# Shaping a nanobody against molybdenum cofactor guanylyltransferase

The target, molybdenum cofactor guanylyltransferase from Alphaproteobacteria: MIEPMKSSISDNVIGVILAGGQSRRFGGGDKFIRELKGEPLVDRVIERVRPQTSQMIISSNAETPHLTKFRLPIVADVIEGQAGPLAGILSGMEWTRENASDCDWIVSFPTDAPFVPLDLVAQMHEQAVADDAEIVCAASGGRTHPVCALWRVNLAGNLRQVMEEEEMRKIDLWTARHRLSVLEFSDQPYDPFFNINRPEDLEQAETILAGLSG

The starting nanobody: QVQLQESGGGLVQAGGSLRLSCATSTHLDNINVMAWFRQAPGKEREFVAVLILSSGDIDYANSVKNRFTISRDNAKNTVYLQMNSLKPEDTAVYYCAAIRYLRGSLISTNYNNWGQGTQVTVSS

Folding the sequences together gives this model.
């Protein structure tokens, strides 16, 4: 017996890849172009997230070939200065409000977590409904991953105002003002939010990847 | 999950002071975020103050900045909101809320536990 496919929350969600940072731990350069088993980290993240969203955009102040190859919108920070991940999140919300007004949510991701769950958006949205939450932040292994979260687009006005008028830059202070929920994911058999921040992380990432291909 | 109980509300004249208390059912070391919200009749619940317990970071809504102070007493498992220079606009039911996330144990993940709150009424 084949059950019919249910309508998906993905039609209501824009994916935002936060690609603006560099890591000195890898000796500089754009950390998202570093490869894991011959595939750039950003490619792996996009592959896992794209099916979960209506469309994706890339938050970056630069348009390099490693980003333009995806033929996705590349959106620069709308707040001047080095405003951190909240600037990318705001840019994603405002882009969505202007260009995809039928989407109520964005989901944000860093480029260095290539193992994020394939049902992440669905789980976060279920949690948002259950808790009446405006923001759902991922957690695993006893810690939160604040830049991996589901956000209501209608928060954009408040976020811009506090970033401009109060110089808000701390993601946890801002999210705590709103109906925030934290969704824990199992870290067994591996942590799905494992970040590749240092060269030594690649060995563990290869082990995780080998387990997934079985 | 975490039980929260607000107290300390009452009637006060404009310019006066009150201290609200939020007692928790667990040690504050087991809580990640404590916050105060308020709701006036016919209005949406709004943010007042937050304390990130792990870092000690504190923030306030602009409308209460420099008049309200959030603080903690670990021995009593209690967070306070000292409210000075009260205005009629501060009249509301005040709620405390918590987010608790501990390594290997997830107890409360949202601000959905709003208790009964404590009424603050500021007369002109």
């Amino acid at each position: 017996m084949i059950e019919p496919m249910k309508s998906s929350i993905s039609d209501n969600v824009i994916g935002v890849i936060l690609a603006g940072g560099q890591s000195r731990r890898f000796g500089g350069g754009d950390k998202f172009i570093r490869e894991l088993k011959g595939e750039p980290l950003v490619d792996r993240v996009i592959e896992r997230v794209r099916p979960q969203t209506s469309q994706m955009i890339i938050s970056s102040n630069a348009e390099t070939p490693h980003l333009t190859k995806f033929r996705l919108p590349i959106v620069a920070d709308v707040i001047e200065g080095q405003a951190g991940p909240l600037a990318g999140i705001l840019s994603g919300m405002e882009w969505t409000r202007e260009n995809a007004s039928d989407c109520d949510w964005i989901v944000s991701f860093p480029t260095d977590a290539p193992f994020v769950p394939l049902d992440l958006v669905a789980q976060m949205h279920e949690q948002a409904v259950a808790d009446d939450a405006e923001i759902v932040c991922a957690a695993s292994g006893g810690r939160t991953h604040p830049v991996c979260a589901l956000w209501r687009v209608n928060l954009a006005g408040n976020l811009r105002q506090v970033m401009e008028e109060e110089e808000m830059r701390k993601i946890d202070l801002w999210t705590a003002r709103h109906r925030l929920s934290v969704l824990e994911f199992s870290d067994q058999p591996y942590d799905p939010f494992f970040n590749i921040n240092r060269p030594e992380d690649l060995e563990q990432a290869e082990t995780i990847l080998a387990g997934l291909s079985g | 999950q975490v039980q929260l109980q607000e107290s300390g509300g009452g009637l006060v004249q404009a310019g006066g002071s009150l201290r609200l208390s939020c007692a928790t059912s667990t040690h504050l070391d087991n809580i990640n975020v404590m916050a105060w919200f308020r709701q006036a009749p016919g209005k949406e619940r709004e943010f007042v103050a937050v304390l990130i317990l792990s870092s000690g970071d504190i923030d306030y809504a602009n409308s209460v900045k420099n008049r309200f102070t959030i603080s903690r007493d670990n021995a009593k498992n209690t967070v306070y909101l000292q409210m000075n220079s009260l205005k009629p606009e501060d009249t509301a039911v005040y709620y405390c809320a918590a987010i608790r996330y501990l390594r290997g144990s997830l107890i409360s993940t949202n601000y959905n536990n709003w208790g009964q709150g404590t009424q603050v009424t500021v007369s002109s």

The site includes a helical patch around target L173 and R177, a strand from L180 to E184, nearby loops, and a helix bearing Q127 and D131. Numbering is sequential along each chain, with no antibody scheme.

Every structure and binding verdict here is computed rather than measured. Each round mutates the template, meaning the best design so far, and only improvements are carried forward.

## CDR3 beside the target's loop and strand

Problem: Binder R103 rests against target G142. Is predicted binding lower or higher after R103Y?

Solution: Lower. Tyrosine still meets G142, but binder Y101 loses its contact with target R143. The rigid ring may suit this loop less well than a flexible, charged arginine.

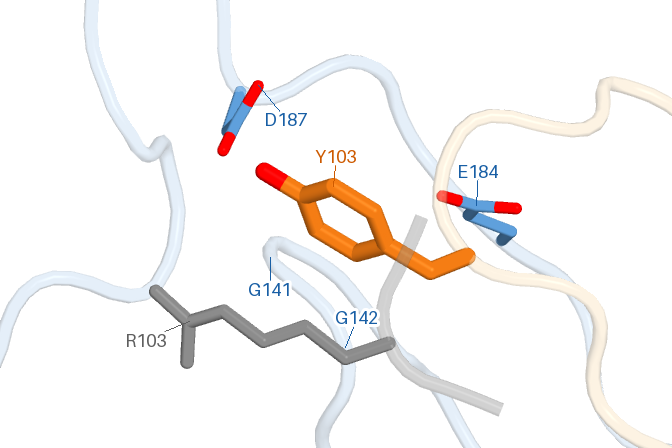
R103Y near target G141, G142, E184 and D187, with the old side chain gray, the new one orange and target residues blue. Throughout, dashed lines are the polar contacts of just the one model drawn; a bond that most other predictions lack is treated as absent in the text.

Problem: Binder I107 has no stable contact, while T109 lies against target V182 and pairs with its backbone. Is I107V/T109Y predicted to bind better than the template?

Solution: Yes, and it becomes the template. Y109 keeps both interactions and V107 grazes target V182 and E184, though binder Y101 loses target R143. These contacts do not explain the gain, and neither mutation can be credited alone.

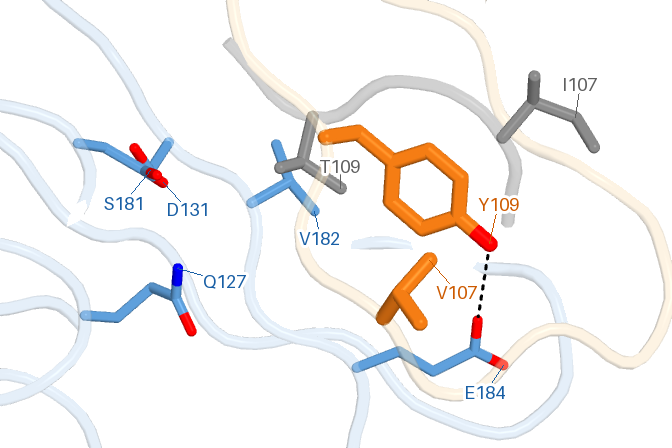
I107V/T109Y with target S181, V182 and E184.

## CDR2 on the helical patch

Problem: Binder D59 touches target L173 and forms a salt bridge with R177. Which tag fits the prediction for D59Y: better, worse or tie?

Solution: Worse, by a wide margin. No reliable bound arrangement emerges. Replacing the charged partner of target R177 with a bulky, neutral ring probably removes an anchor.

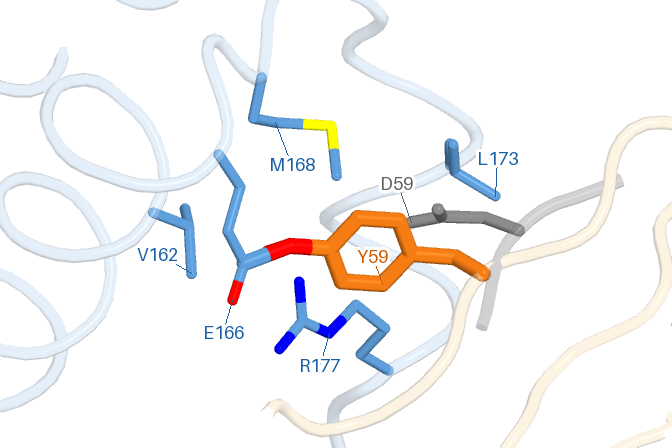
D59Y with target E166, L173 and R177.

Problem: Binder I52 sits against target L173. Does I52Q lower or raise the modelled binding?

Solution: It lowers it sharply. Glutamine only brushes target D172 and L173, and its polar amide is probably a poor partner for the hydrophobic leucine.

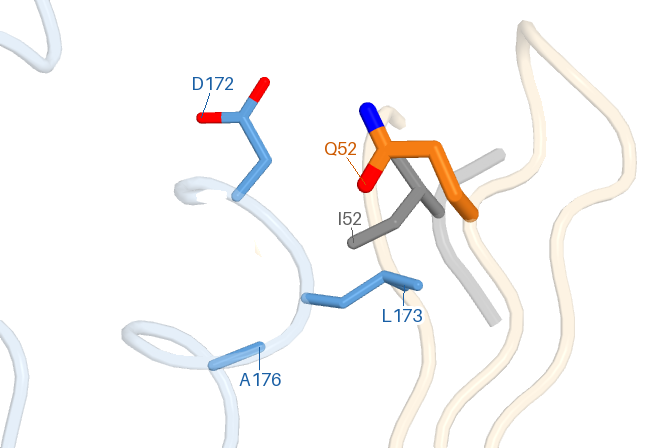
I52Q with target D172, L173 and A176.

Problem: The template still has I52 against target L173. Would you expect the I52L version to bind better?

Solution: Yes, it is the better binder in the prediction and is kept. L52 contacts both target L173 and D172. Leucine stays hydrophobic but branches farther from the backbone, which seems to fit this surface more closely.

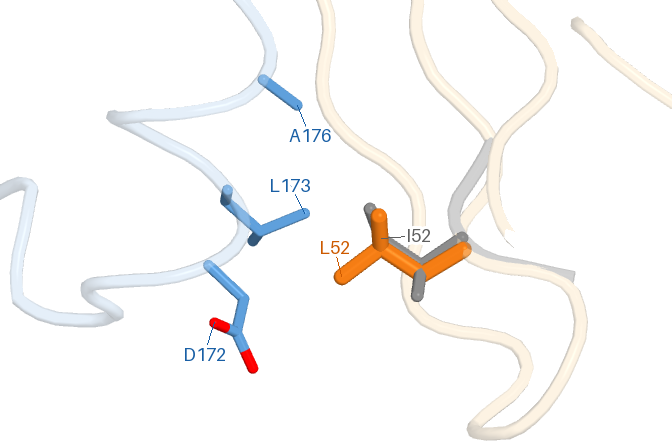
I52L beside target D172, L173 and A176.

## CDR3 at the Q127 helix

Problem: Binder S108 leans on target Q127 and hydrogen-bonds to both Q127 and D131. Tag the computed result of S108P as better, worse or tie.

Solution: Much worse. Proline merely skims target V182, and binder Y109 loses its backbone pairing with that residue. Losing the hydroxyl and constraining the backbone probably both contribute.

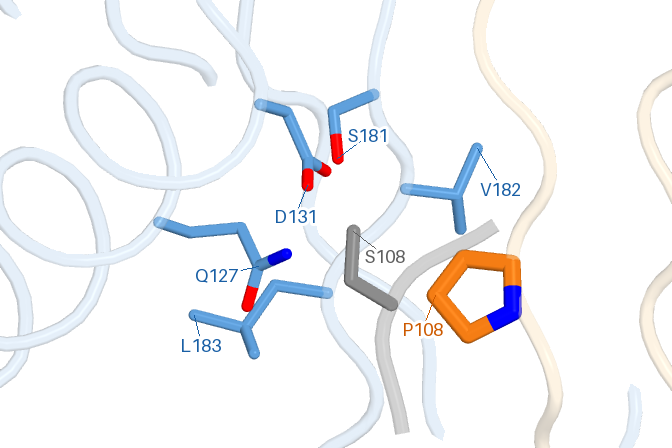
S108P with target Q127, D131 and V182.

## CDR1 and CDR2 on the helical patch

Problem: Binder V33, in CDR1, only just reaches target A176. Is predicted binding lower or higher after V33I?

Solution: Higher, so I33 joins the template. It settles against target A176, the extra carbon apparently filling a gap. In CDR3, the backbones of S105 and L106 gain hydrogen bonds to target E184, and L106 also rests against it.

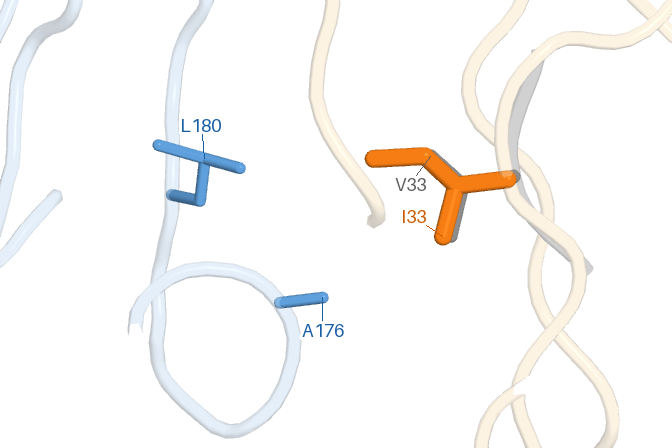
V33I with target A176 and L180.

Problem: Binder D57 and D59 both touch target L173 and form salt bridges with K170 and R177 respectively, though D59 lies near the like-charged target E166. Is D57I/D59I a better predicted binder than the template?

Solution: No, it is a far poorer one, and the nanobody cannot be placed with confidence. Losing the salt bridges likely outweighs any relief from repulsion, although the share of each mutation is unknown.

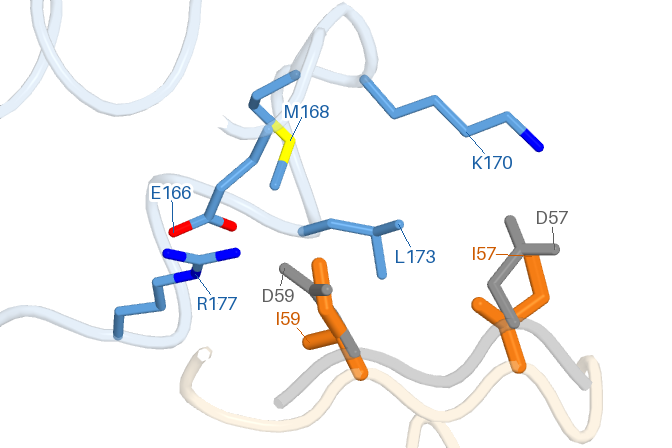
D57I/D59I with target E166, K170, L173 and R177.

Problem: Binder I33 now presses on target A176. Is the prediction for I33T better, worse or a tie?

Solution: Far worse. Threonine hardly reaches A176, although binder Y111 gains contact there. Binder R103 leaves target G142, and binder S105 and L106 lose their bonds to target E184. As with valine, a shorter side chain here seems to support CDR3 less well, and polarity may add to the cost.

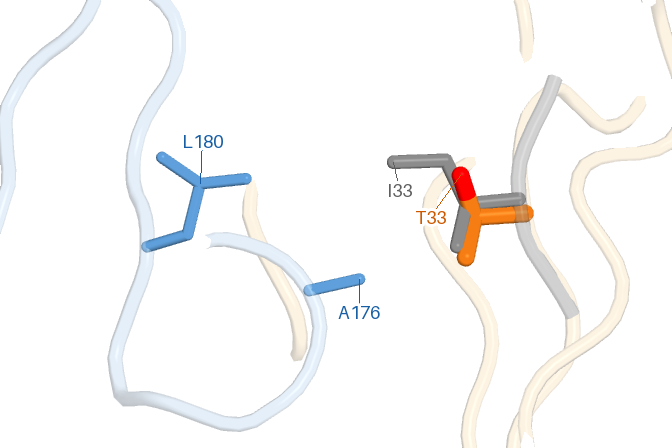
I33T beside target A176 and L180.

## CDR3 along the strand and its neighbors

Problem: Binder L106 lies against target E184 and S186, with its backbone bonded to E184. Does modelled binding fall or rise with L106K?

Solution: It falls. Lysine contacts target Q123 instead, and the bonds from binder S105 to target E184 and from binder N112 to target D131 disappear. Leucine's packing may help hold the loop along the strand.

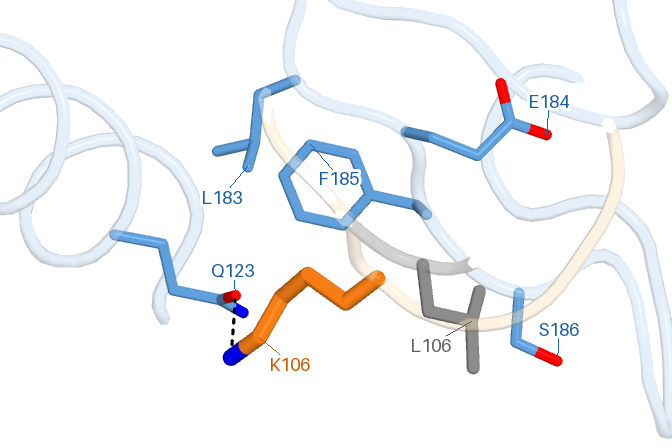
L106K with target Q123, E184 and S186.

Problem: Binder Y101 contacts target T144 and V182. Is the Y101H version expected to bind better than the template?

Solution: No, they are predicted to be on par, so Y101 stays. Histidine makes no lasting contact, and binder R103 loses target G141, G142 and its salt bridge with D187. Binder L102, however, picks up target A139, G142 and R143, which may compensate.

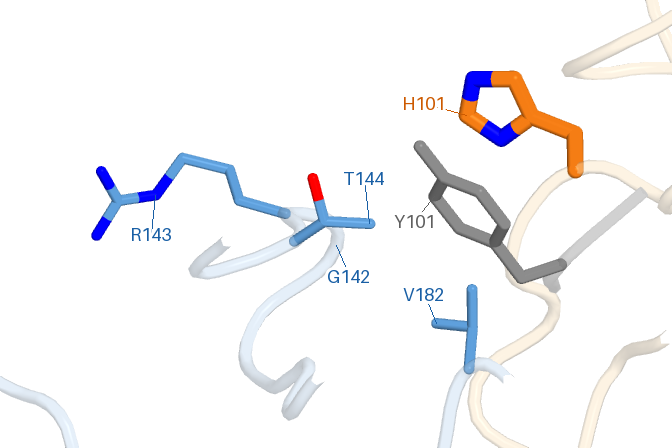
Y101H with target G142, R143, T144 and V182.

Problem: Binder Y109 pairs backbone to backbone with target V182, and binder Y111 hydrogen-bonds to the backbone of target A176. Which predicted tag goes with Y109D/Y111H: better, worse or tie?

Solution: Much worse. Neither new residue holds a contact. Binder S105 and V107 lose their bonds to target E184, and binder R103 its bridge to target D187. New contacts from binder N62 to target E166 and binder Y101 to target G142 apparently cannot offset a loosened CDR3. Either mutation, or both, could be responsible.

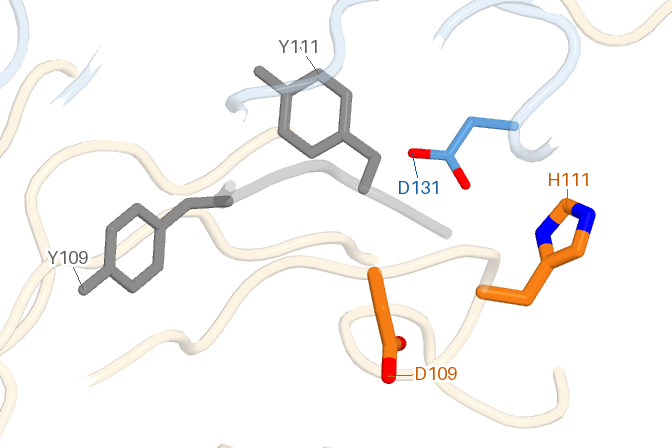
Y109D/Y111H near target D131, with the old binder laid onto the new pose.

Problem: Binder S108 still hydrogen-bonds to target Q127 and D131. Is computed binding lower or higher after S108D?

Solution: Far lower. Aspartate finds no stable partner, and binder G104, S105 and L106 lose their bonds to target E184, though binder Y109 gains packing against target V182. Repulsion from target D131 plausibly displaces the loop.

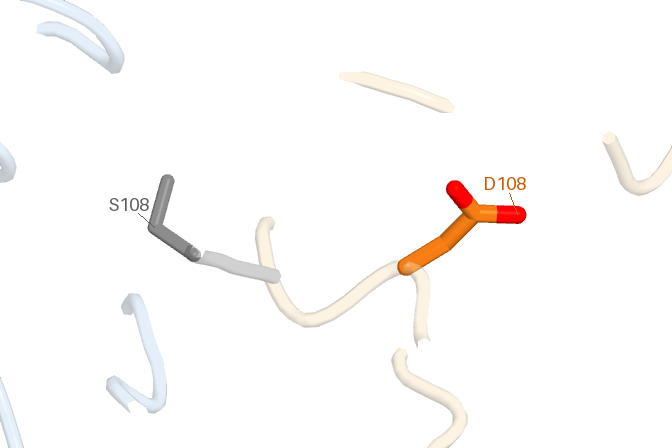
S108D, with the old binder laid onto the new pose and no target residue near enough to draw.

Problem: Binder L106 bonds to target E184 and rests on E184 and S186, while binder N110 hydrogen-bonds to target D131 and touches S181. Does L106F/N110Y beat the template in predicted binding?

Solution: No, it is much poorer. F106 has no settled contact, and Y110 only grazes target L180. Binder S105 and N112 lose their bonds to target E184 and D131 respectively. One or both rings may be too bulky for the seated loop.

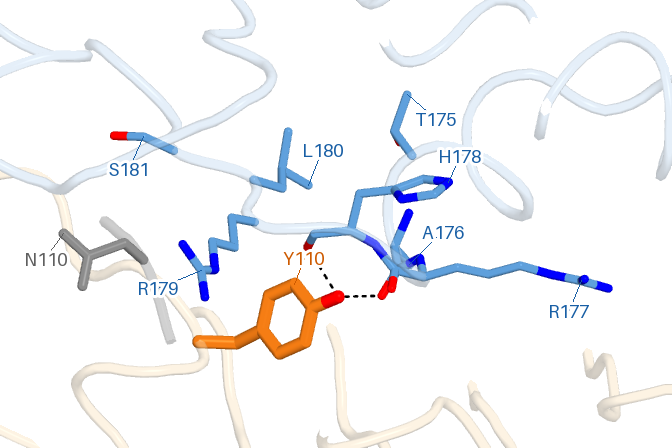
N110Y with target R179, L180 and S181.

Problem: Binder N110 nestles against target D131 and S181, hydrogen-bonding to D131. Tag the prediction for N110L: better, worse or tie?

Solution: Worse, and greatly so. Leucine touches target D131, R179 and L180, and binder Y111 gains contact with target A176. However, the N110 hydrogen bond is gone, as are those from binder L106 to target E184 and binder N112 to target D131. Packing seems unable to replace polar bonding here.

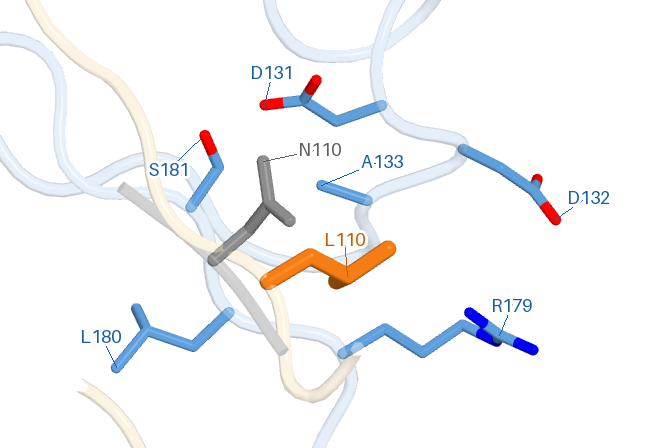
N110L with target D131, R179, L180 and S181.

Problem: With binder N110 again bonded to target D131, is predicted binding lower or higher after N110T?

Solution: Lower. Threonine keeps contact with target D131 and S181 but bonds to the backbone of target L180 instead. Binder N112 loses its bond to D131, and binder L106 its packing against target E184. Retaining a hydrogen bond may explain why threonine costs less than leucine.

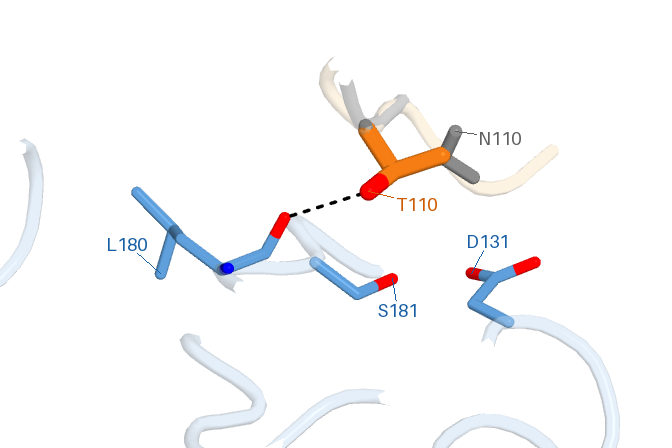
N110T with target D131, L180 and S181.

## The whole interface

The best design carries V33I/I52L/I107V/T109Y. It is predicted to bind far better than the starting nanobody, with a confidently modelled interface.

Its sequence: QVQLQESGGGLVQAGGSLRLSCATSTHLDNINIMAWFRQAPGKEREFVAVLLLSSGDIDYANSVKNRFTISRDNAKNTVYLQMNSLKPEDTAVYYCAAIRYLRGSLVSYNYNNWGQGTQVTVSS

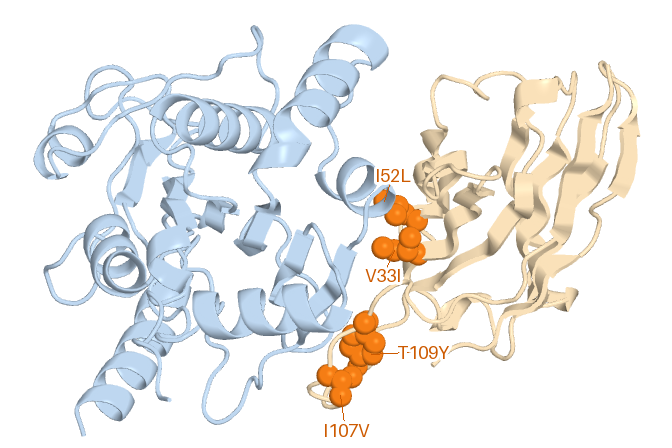
The final complex, with the target pale blue, the binder pale orange and side chains that differ from the start as orange spheres.

On the helical patch, the predictions favor well-fitted hydrophobic side chains: binder I33 against target A176, and binder L52 against target D172 and L173. They also favor keeping binder D57 and D59 opposite target K170 and R177, although only D59 is tested alone.

Along the strand, they favor a CDR3 whose backbone bonds to target E184 through positions 104 to 107, and to target V182 through Y109. Binder L106 adds packing, while the small, neutral, polar S108 and N110 bond to target D131. Binder position 101 tolerates histidine.

In the binder, the predictions argue against polar replacements at 33 and 52, tyrosine at 59 or 103, lysine at 106, proline or negative charge at 108, giving up asparagine at 110, and the combined Y109D/Y111H.